An aspartate on a strand stands out in a site otherwise rich in aromatic rings on RsfS, the bacterial ribosomal silencing factor. The binder is a nanobody of 117 residues. Structures and outcomes alike are computed here, so every verdict is a prediction and none is a measured affinity.

Target sequence: MTQIHDPVRLTPQELARLAAETAADAMATDIQVLDLTRFTPFFDLFVVCTADNTRQLRALVTHLSEALDEAGATQLRVEGEPETGWVILDYGSVVIHLFTPDQRSYYRLEEHWASAPRVLVIQ

Starting binder: EVQLVESGGGLVQPGRSLTLSCAASGSNFIFEIMGWYRQAPGKQRELVAAIMILRTEYADSVKGRFTISRDNAKNSIYLQMNSLRPEDTALYYCARDLPDDEDGPYWGQGTQVTVSS

Predicted structure:
Amino acid sequence: MTQIHDPVRLTPQELARLAAETAADAMATDIQVLDLTRFTPFFDLFVVCTADNTRQLRALVTHLSEALDEAGATQLRVEGEPETGWVILDYGSVVIHLFTPDQRSYYRLEEHWASAPRVLVIQ
Amino acid sequence: EVQLVESGGGLVQPGRSLTLSCAASGSNFIFEIMGWYRQAPGKQRELVAAIMILRTEYADSVKGRFTISRDNAKNSIYLQMNSLRPEDTALYYCARDLPDDEDGPYWGQGTQVTVSS
């Protein structure tokens, strides 16, 4: 039963979808949302995106952080620096991994989680 | 092949500290669940601490006394054990759980920790 005066909080699935769509609008590519709930108690969803280079990665970090803040999500921490080619945006149950292409290929995150359902894929 | 090498065990007096190390072979392990388990004589192996990316989990009996950490450059995890008690005496194993490997987790050979007067 939904009441109009109660605040609406994003579910992990809604947050992950917003992050993926926001990243796509910011020209990120190879976007996947992985459902980890059956594999680990630590996280519910990973959002994985590729930015063309470290400058685009820096811009993507800022854009995602701003868009998700506007949507009411609480960012717990940011790990990594854009110049390294891998940044993590931690929202608790949803964790966003932003890679440059070289780092995406090196870490092979999706291969480690090959059996995890992909609940959203954006080329 | 996955190999785990533990070190740092020994005999210590109650109240003292030890640091255990575990070096993992192969490619990066950051997306895997890594952890420390222990097994005392005549008891089942139990989880002590686990780490995955930014998250840690501890057995209630060690919370506040033990800290798990990782060094990705050295492909290693550590267990800082403070305020050791005789009941912490056990063979401590490093473990590596590969999400898609049905044979896992992988275990090291273990390092003995003995806490006694």
């Amino acid at each position: 039963m939904t009441q109009i005066h109660d605040p609406v909080r994003l579910t992990p699935q809604e947050l992950a979808r917003l992050a993926a769509e926001t990243a796509a609008d910011a020209m990120a590519t190879d976007i996947q949302v992985l459902d980890l709930t059956r594999f680990t108690p630590f996280f519910d969803l990973f959002v994985v995106c590729t930015a063309d280079n470290t400058r685009q990665l820096r811009a993507l970090v800022t854009h995602l952080s701003e868009a998700l803040d506007e949507a009411g999500a609480t960012q717990l921490r940011v790990e990594g620096e854009p110049e390294t080619g891998w940044v993590i945006l931690d929202y608790g149950s949803v964790v966003i991994h932003l890679f440059t292409p070289d780092q995406r290929s090196y870490y092979r995150l999706e291969e480690h989680w090959a059996s995890a359902p992909r609940v959203l894929v954006i080329q | 092949e996955v190999q785990l090498v533990e070190s740092g065990g020994g005999l210590v007096q109650p109240g003292r500290s030890l640091t255990l190390s575990c070096a993992a072979s192969g490619s990066n392990f950051i997306f895997e669940i890594m952890g420390w388990y222990r097994q005392a004589p005549g008891k089942q192996r139990e989880l002590v601490a686990a780490i995955m990316i930014l998250r840690t989990e501890y057995a209630d009996s060690v919370k506040g006394r033990f800290t798990i950490s990782r060094d990705n450059a050295k492909n290693s995890i550590y267990l800082q054990m403070n305020s050791l008690r005789p009941e912490d005496t056990a063979l401590y194993y490093c473990a590596r759980d590969l999400p898609d490997d049905e044979d896992g987790p992988y275990w090291g050979q273990g390092t003995q920790v003995t806490v006694s007067s």

Numbering runs sequentially along each chain and follows no antibody scheme. Each round makes substitutions in the incumbent, the best binder so far.

## Round 1

Is binding lost with p.Ile53Leu and p.Leu54Phe?

Prediction: No, a large gain is expected, and both CDR2 substitutions are carried forward. Leu53 keeps the target's Phe43 and exchanges Phe46 for Trp86. Phe54 retains leucine's contacts with target Arg77, Glu79 and Asp90 while adding Phe43, Ile88 and Val95. The ring plausibly covers more hydrophobic surface, though either substitution may contribute.

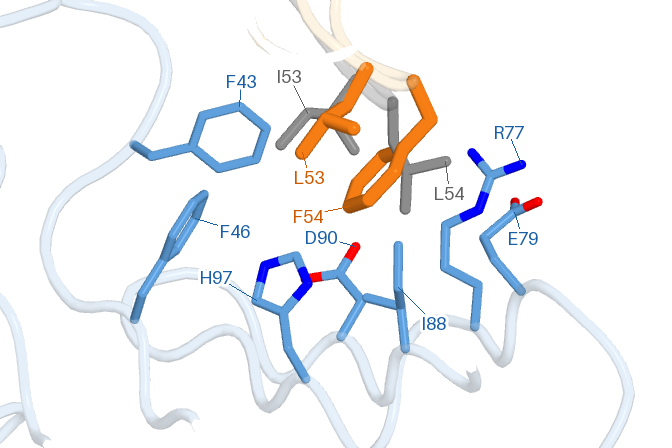
Substitutions p.Ile53Leu and p.Leu54Phe near target Phe43, Phe46 and Ile88, with old side chains gray, new ones orange and target residues blue. Here and below, any dashes link polar atoms that lie close in one sampled model; a bond that most other predictions lack is treated as absent in the text.

## Round 2

How would you characterise the impact of p.Phe54Met and p.Arg55Val on the bound state?

Prediction: The modelled complex is greatly destabilised. Met54 gives up target Phe43, Asp90 and Val95. Arg55 forms a salt bridge with target Asp90 and hydrogen bonds to the backbone of Phe42 and Gly92, whereas valine only touches Phe43. Both packing and polar losses probably matter.

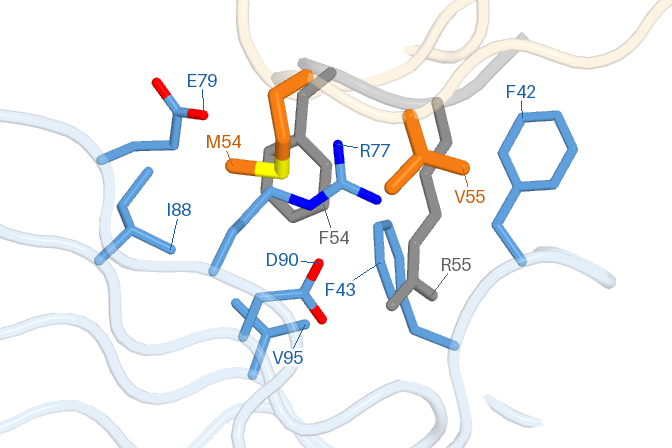
Substitutions p.Phe54Met and p.Arg55Val with target Phe42, Phe43 and Asp90.

## Round 3

Does the variant with p.Phe31Leu and p.Arg55Lys bind more tightly than the incumbent?

Prediction: No, computed binding is weaker. In CDR1, the smaller Leu31 keeps target Trp86 and Leu109 but loses Tyr107 and His112. Lys55 preserves the backbone hydrogen bonds yet, despite its positive charge, misses the salt bridge to target Asp90.

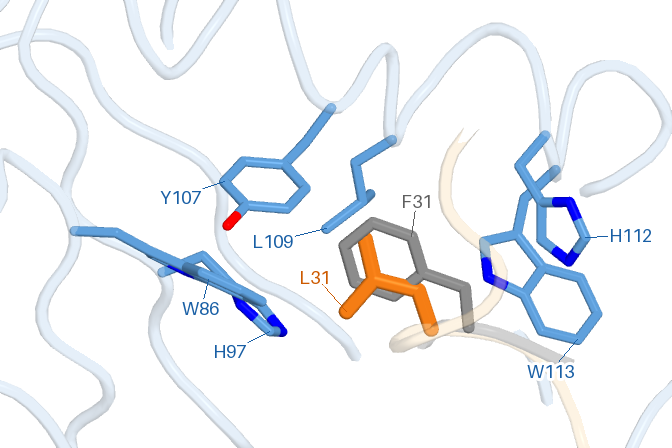
Substitution p.Phe31Leu with target Trp86, Tyr107, Leu109 and His112.

## Round 4

Do p.Glu32Tyr and p.Met52Leu make a better, worse or equivalent binder?

Prediction: A better binder, which becomes the incumbent. Tyr32 in CDR1 lies against target His112, as glutamate does. Leu52 in CDR2 inherits methionine's target partners, Thr40, Phe42, Phe43 and Trp113. These unchanged contacts leave the gain unexplained.

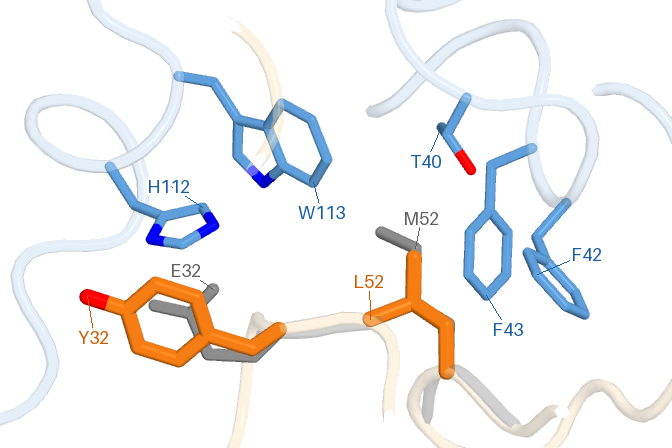
Substitutions p.Glu32Tyr and p.Met52Leu with target Phe42, Phe43 and His112.

## Round 5

Is the variant with p.Tyr32Ala and p.Ile33Val predicted to be the better binder?

Prediction: No, it is comparable, and the incumbent stays. Ala32 loses steady contact with target His112, while Val33 still meets target Phe42. The ring at binder position 32 therefore seems dispensable, at least in this pairing.

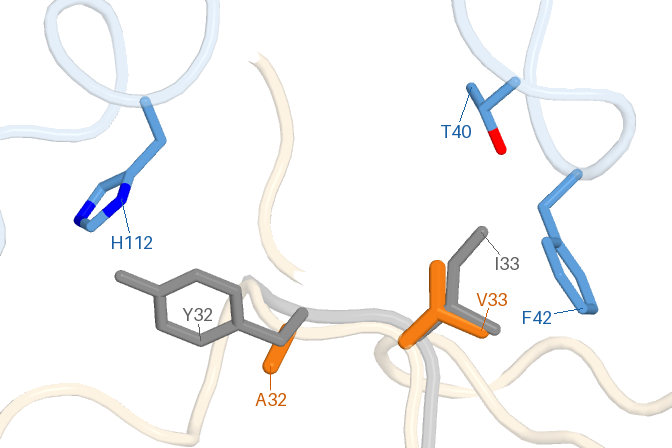
Substitutions p.Tyr32Ala and p.Ile33Val with target Phe42 and His112.

## Round 6

Is binding lost when p.Phe31Leu and p.Arg55Lys are applied to the present incumbent?

Prediction: Yes, modelled binding declines sharply. This time Leu31 holds target Leu109 and His112 but loses Trp86 and Tyr107. Lys55 rests on target Phe42 and Phe43 with neither the salt bridge nor the backbone hydrogen bonds, which may explain a steeper fall than in round 3.

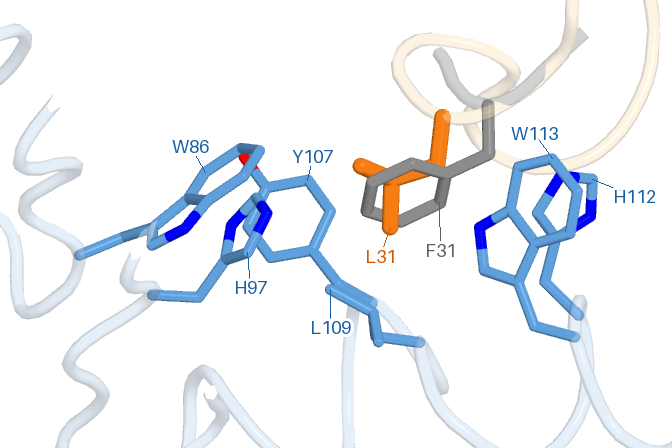
Substitution p.Phe31Leu with target Trp86, Tyr107 and Leu109.

## Round 7

What do p.Phe31Leu and p.Arg55Ser do to the bound state?

Prediction: It is destabilised. Leu31 loses target Leu109, and Ser55 appears too short to reproduce arginine's polar bonds. Elsewhere, binder Asn28, Leu98 and Pro99 gain contacts while Ile30 and Leu52 lose some, a rearrangement that apparently falls short of compensating.

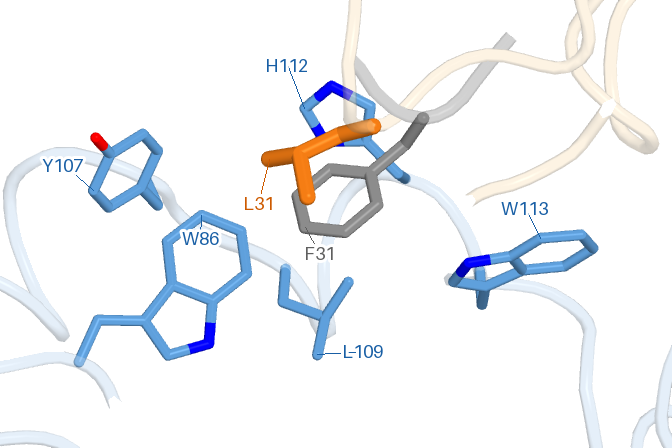
Substitution p.Phe31Leu with target Trp86, Leu109 and His112.

## Round 8

With p.Ile30Arg and p.Arg55Ser, does the binder hold the target more tightly?

Prediction: No, expected binding is far weaker. Arg30 in CDR1 keeps target Trp86 but loses Tyr107, which binder Asn28 now touches. Ser55 again lacks the links to target Asp90 and the backbone of Phe42 and Gly92. Placing a charge beside aromatic rings at the expense of isoleucine's packing may add to that cost.

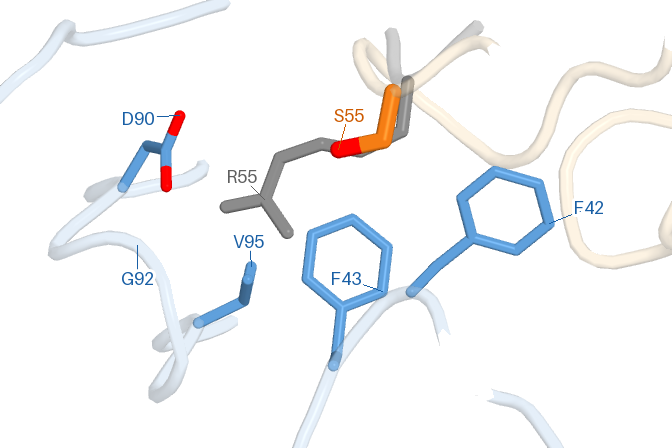
Substitution p.Arg55Ser with target Phe42, Asp90 and Gly92.

## Round 9

How do p.Phe54Tyr and p.Leu98Gly rate: better, worse or equivalent?

Prediction: Better, and both enter the incumbent. Tyr54 keeps phenylalanine's target partners except Val95 and adds a hydrogen bond to Asp90. Position 98 in CDR3 has no stable contact before or after, but neighbouring Pro99 gains target Phe39. The hydroxyl, a more flexible loop or both could be responsible.

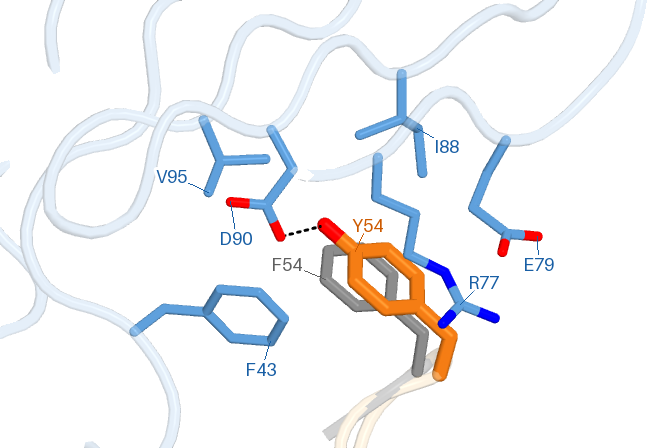
Substitution p.Phe54Tyr with target Phe43, Ile88 and Asp90.

## Round 10

Are p.Leu52Trp and p.Tyr54Leu predicted to improve the binder?

Prediction: No, it is far worse. In the incumbent, Leu52 fits against target Thr40, Phe42 and Phe43, and Tyr54 bonds to target Asp90. The variant cannot be placed reliably, so crowding by tryptophan and loss of the tyrosine ring remain conjectured causes.

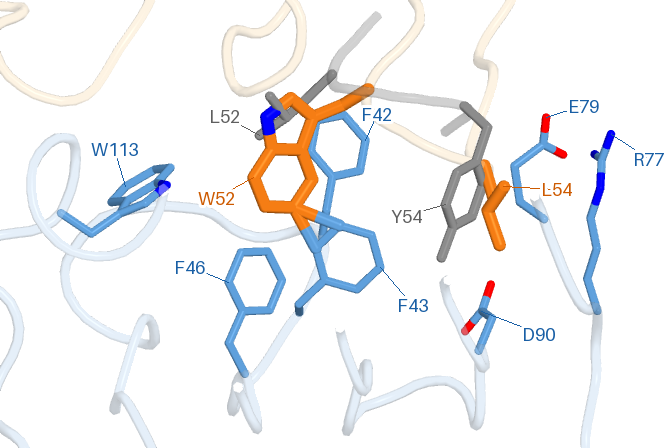
Substitutions p.Leu52Trp and p.Tyr54Leu with target Phe42, Phe43 and Asp90.

## Round 11

Is binding lost with p.Ile33His and p.Tyr54Lys?

Prediction: Yes, computed binding drops steeply. Histidine puts a polar ring where Ile33 meets target Phe42, and lysine replaces the ring lying against target Phe43 and Ile88. Hydrophobic packing may suffer, but the modelled arrangement is too uncertain to reveal new contacts.

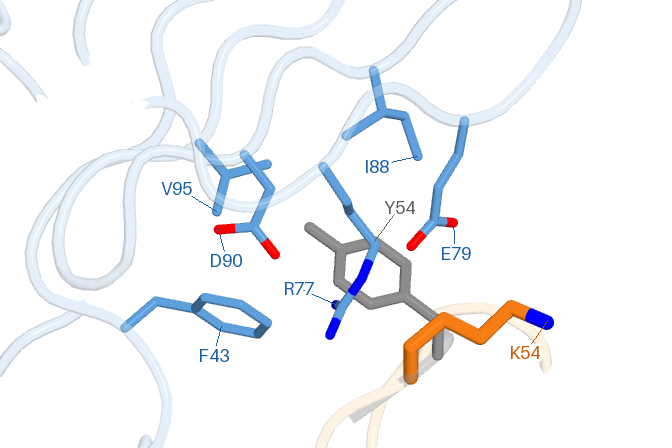
Substitution p.Tyr54Lys with target Phe43, Arg77 and Ile88.

## Round 12

How does the bound state respond to p.Tyr54Phe and p.Arg55Lys?

Prediction: It becomes less stable. Phe54 regains target Val95 but cannot hydrogen bond to Asp90. Lys55 keeps its aromatic neighbours while losing arginine's salt bridge and backbone bonds. Since the packing survives, the missing polar links are the likely cause.

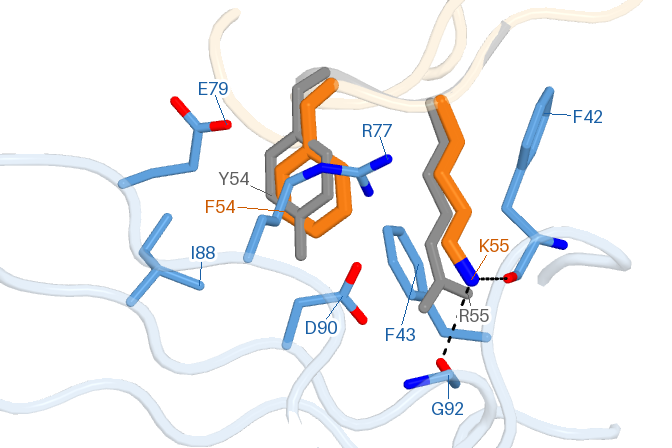
Substitutions p.Tyr54Phe and p.Arg55Lys with target Phe42, Asp90 and Gly92.

## Round 13

Do p.Phe31Arg and p.Arg55Tyr give tighter binding than the incumbent has?

Prediction: No, much weaker binding is expected. Phe31 sits among target Trp86, Tyr107, Leu109, His112 and Trp113, a largely nonpolar setting that probably suits arginine poorly. Tyr55 has no positive charge to offer target Asp90. No trustworthy pose emerges against which to check either idea.

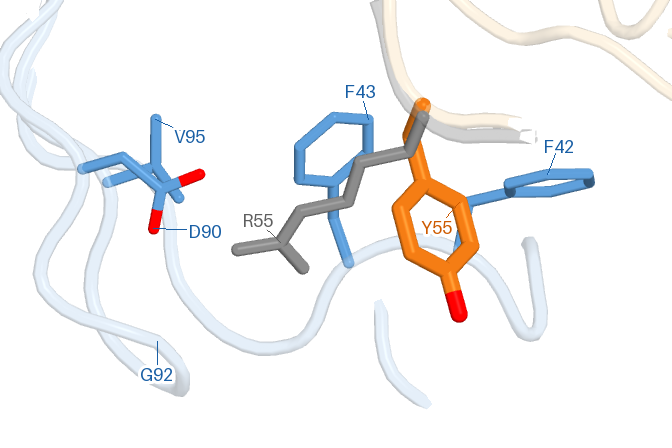
Substitution p.Arg55Tyr, overlaid on the incumbent's pose, with target Phe42, Asp90 and Gly92.

## Round 14

Is the binder better, worse or equivalent with p.Leu52Ile and p.Arg55Asp?

Prediction: Far worse. Ile52 trades target Thr40 for Trp113. Asp55 finds a salt bridge with target Arg77 but brings its negative charge close to Asp90, and binder Tyr54 loses its hold on target Phe43 and Asp90. Repulsion may be unsettling this stretch of CDR2.

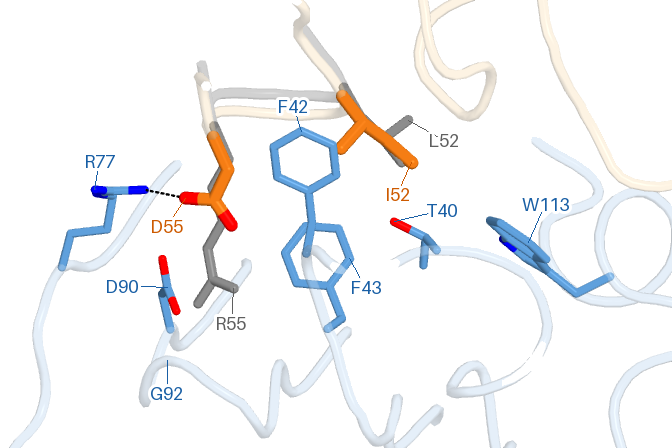
Substitutions p.Leu52Ile and p.Arg55Asp with target Thr40, Arg77 and Asp90.

## Round 15

Is the variant with p.Leu52Phe and p.Leu53Tyr predicted to outdo the incumbent?

Prediction: No, it fares much worse. Phe52 adds target Phe46 and Trp113, while Tyr53 exchanges target Phe43 and Trp86 for Phe46 and His97. Binder Phe31 and Tyr54 lose target Trp113 and Phe43, respectively. The larger rings may win new contacts by displacing their neighbours.

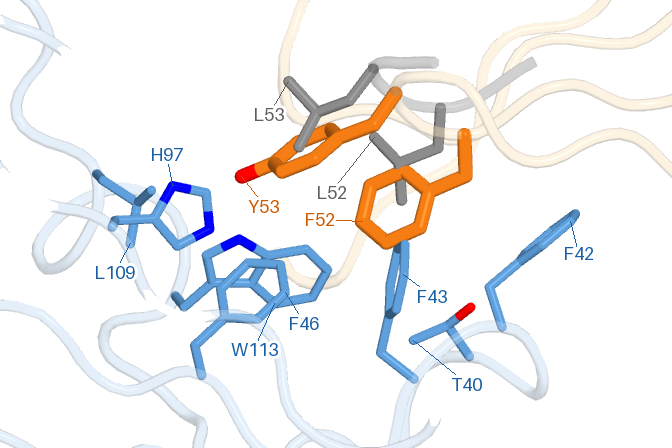
Substitutions p.Leu52Phe and p.Leu53Tyr with target Phe43, Phe46 and His97.

## Round 16

Is binding lost with p.Ile51Tyr and p.Arg55Met?

Prediction: Yes, modelled binding declines greatly. Position 51 in CDR2 only grazes target Phe42 with either side chain. Met55 still lies against target Phe42 and Phe43 but makes none of arginine's polar bonds. Packing alone seems insufficient there, although an indirect effect of Tyr51 remains possible.

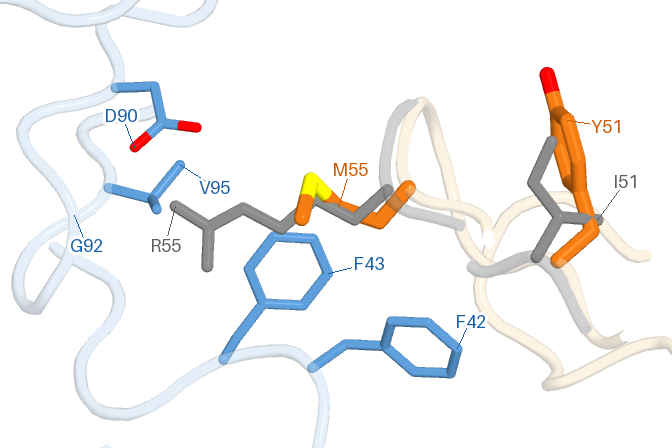
Substitutions p.Ile51Tyr and p.Arg55Met with target Phe42, Phe43 and Asp90.

## Round 17

What is the impact of p.Ile30Met and p.Tyr54Glu on the bound state?

Prediction: It is strongly destabilised. Met30 keeps target Trp86 but loses Tyr107. Glu54 packs only against target Arg77 and sits near the similarly charged Glu79, while binder Phe31 and Ile33 also shed contacts. Repulsion and reduced packing plausibly act together.

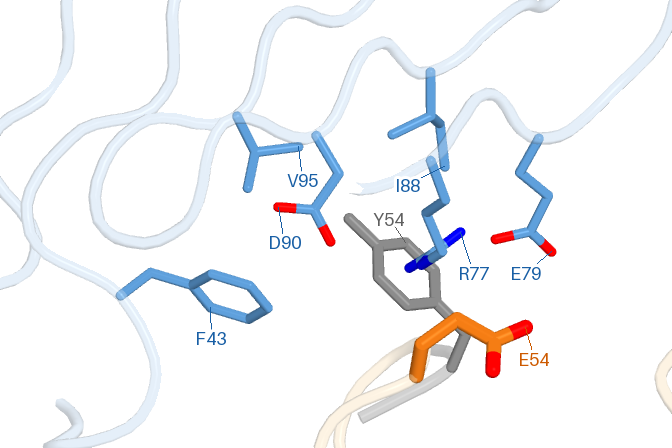
Substitution p.Tyr54Glu with target Arg77, Glu79 and Asp90.

## Round 18

Does the variant with p.Tyr54Phe and p.Arg55Ser bind more tightly than the incumbent?

Prediction: No, computed binding is far weaker. Phe54 recovers target Val95, but the hydrogen bond and salt bridge to Asp90 vanish, along with arginine's backbone bonds. Serine does worse here than lysine in round 12, the reverse of their order in rounds 6 and 7, and the contacts do not explain why.

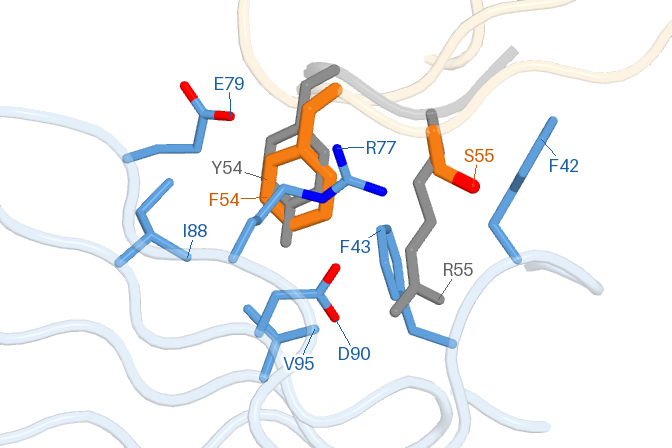
Substitutions p.Tyr54Phe and p.Arg55Ser with target Phe43, Asp90 and Val95.

## Which design comes out ahead?

The incumbent from round 9 is predicted to be far better than the start, with a confidently modelled interface. It carries p.Glu32Tyr, p.Met52Leu, p.Ile53Leu, p.Leu54Tyr and p.Leu98Gly.

Final binder: EVQLVESGGGLVQPGRSLTLSCAASGSNFIFYIMGWYRQAPGKQRELVAAILLYRTEYADSVKGRFTISRDNAKNSIYLQMNSLRPEDTALYYCARDGPDDEDGPYWGQGTQVTVSS

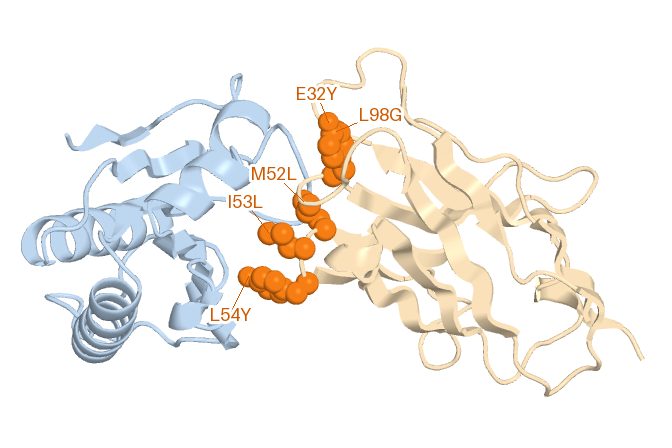
The final complex, with the target pale blue, the binder pale orange and side chains that differ from the start as orange spheres.

## What does RsfS want from a binder?

The predictions favor a CDR2 that combines packing with polar bonds around target Asp90, though paired substitutions make each preference an inference. Binder position 54 suits an aromatic ring against target Phe43 and Ile88, with tyrosine also bonding to Asp90. Position 55 suits arginine, the only residue tried there that both bridges to Asp90 and bonds to the target backbone.

They also favor phenylalanine at binder position 31, between target Trp86 and the helix bearing Tyr107, Leu109 and His112. Moderately sized aliphatic side chains complete the interface: leucines at binder positions 52 and 53, isoleucine at 30, and isoleucine or valine at 33. Position 32 appears more tolerant.

The changes the predictions discourage are acidic residues at binder positions 54 and 55, bulky rings at 52 and 53, removal of the rings at 31 and 54, and replacement of Arg55, even by lysine.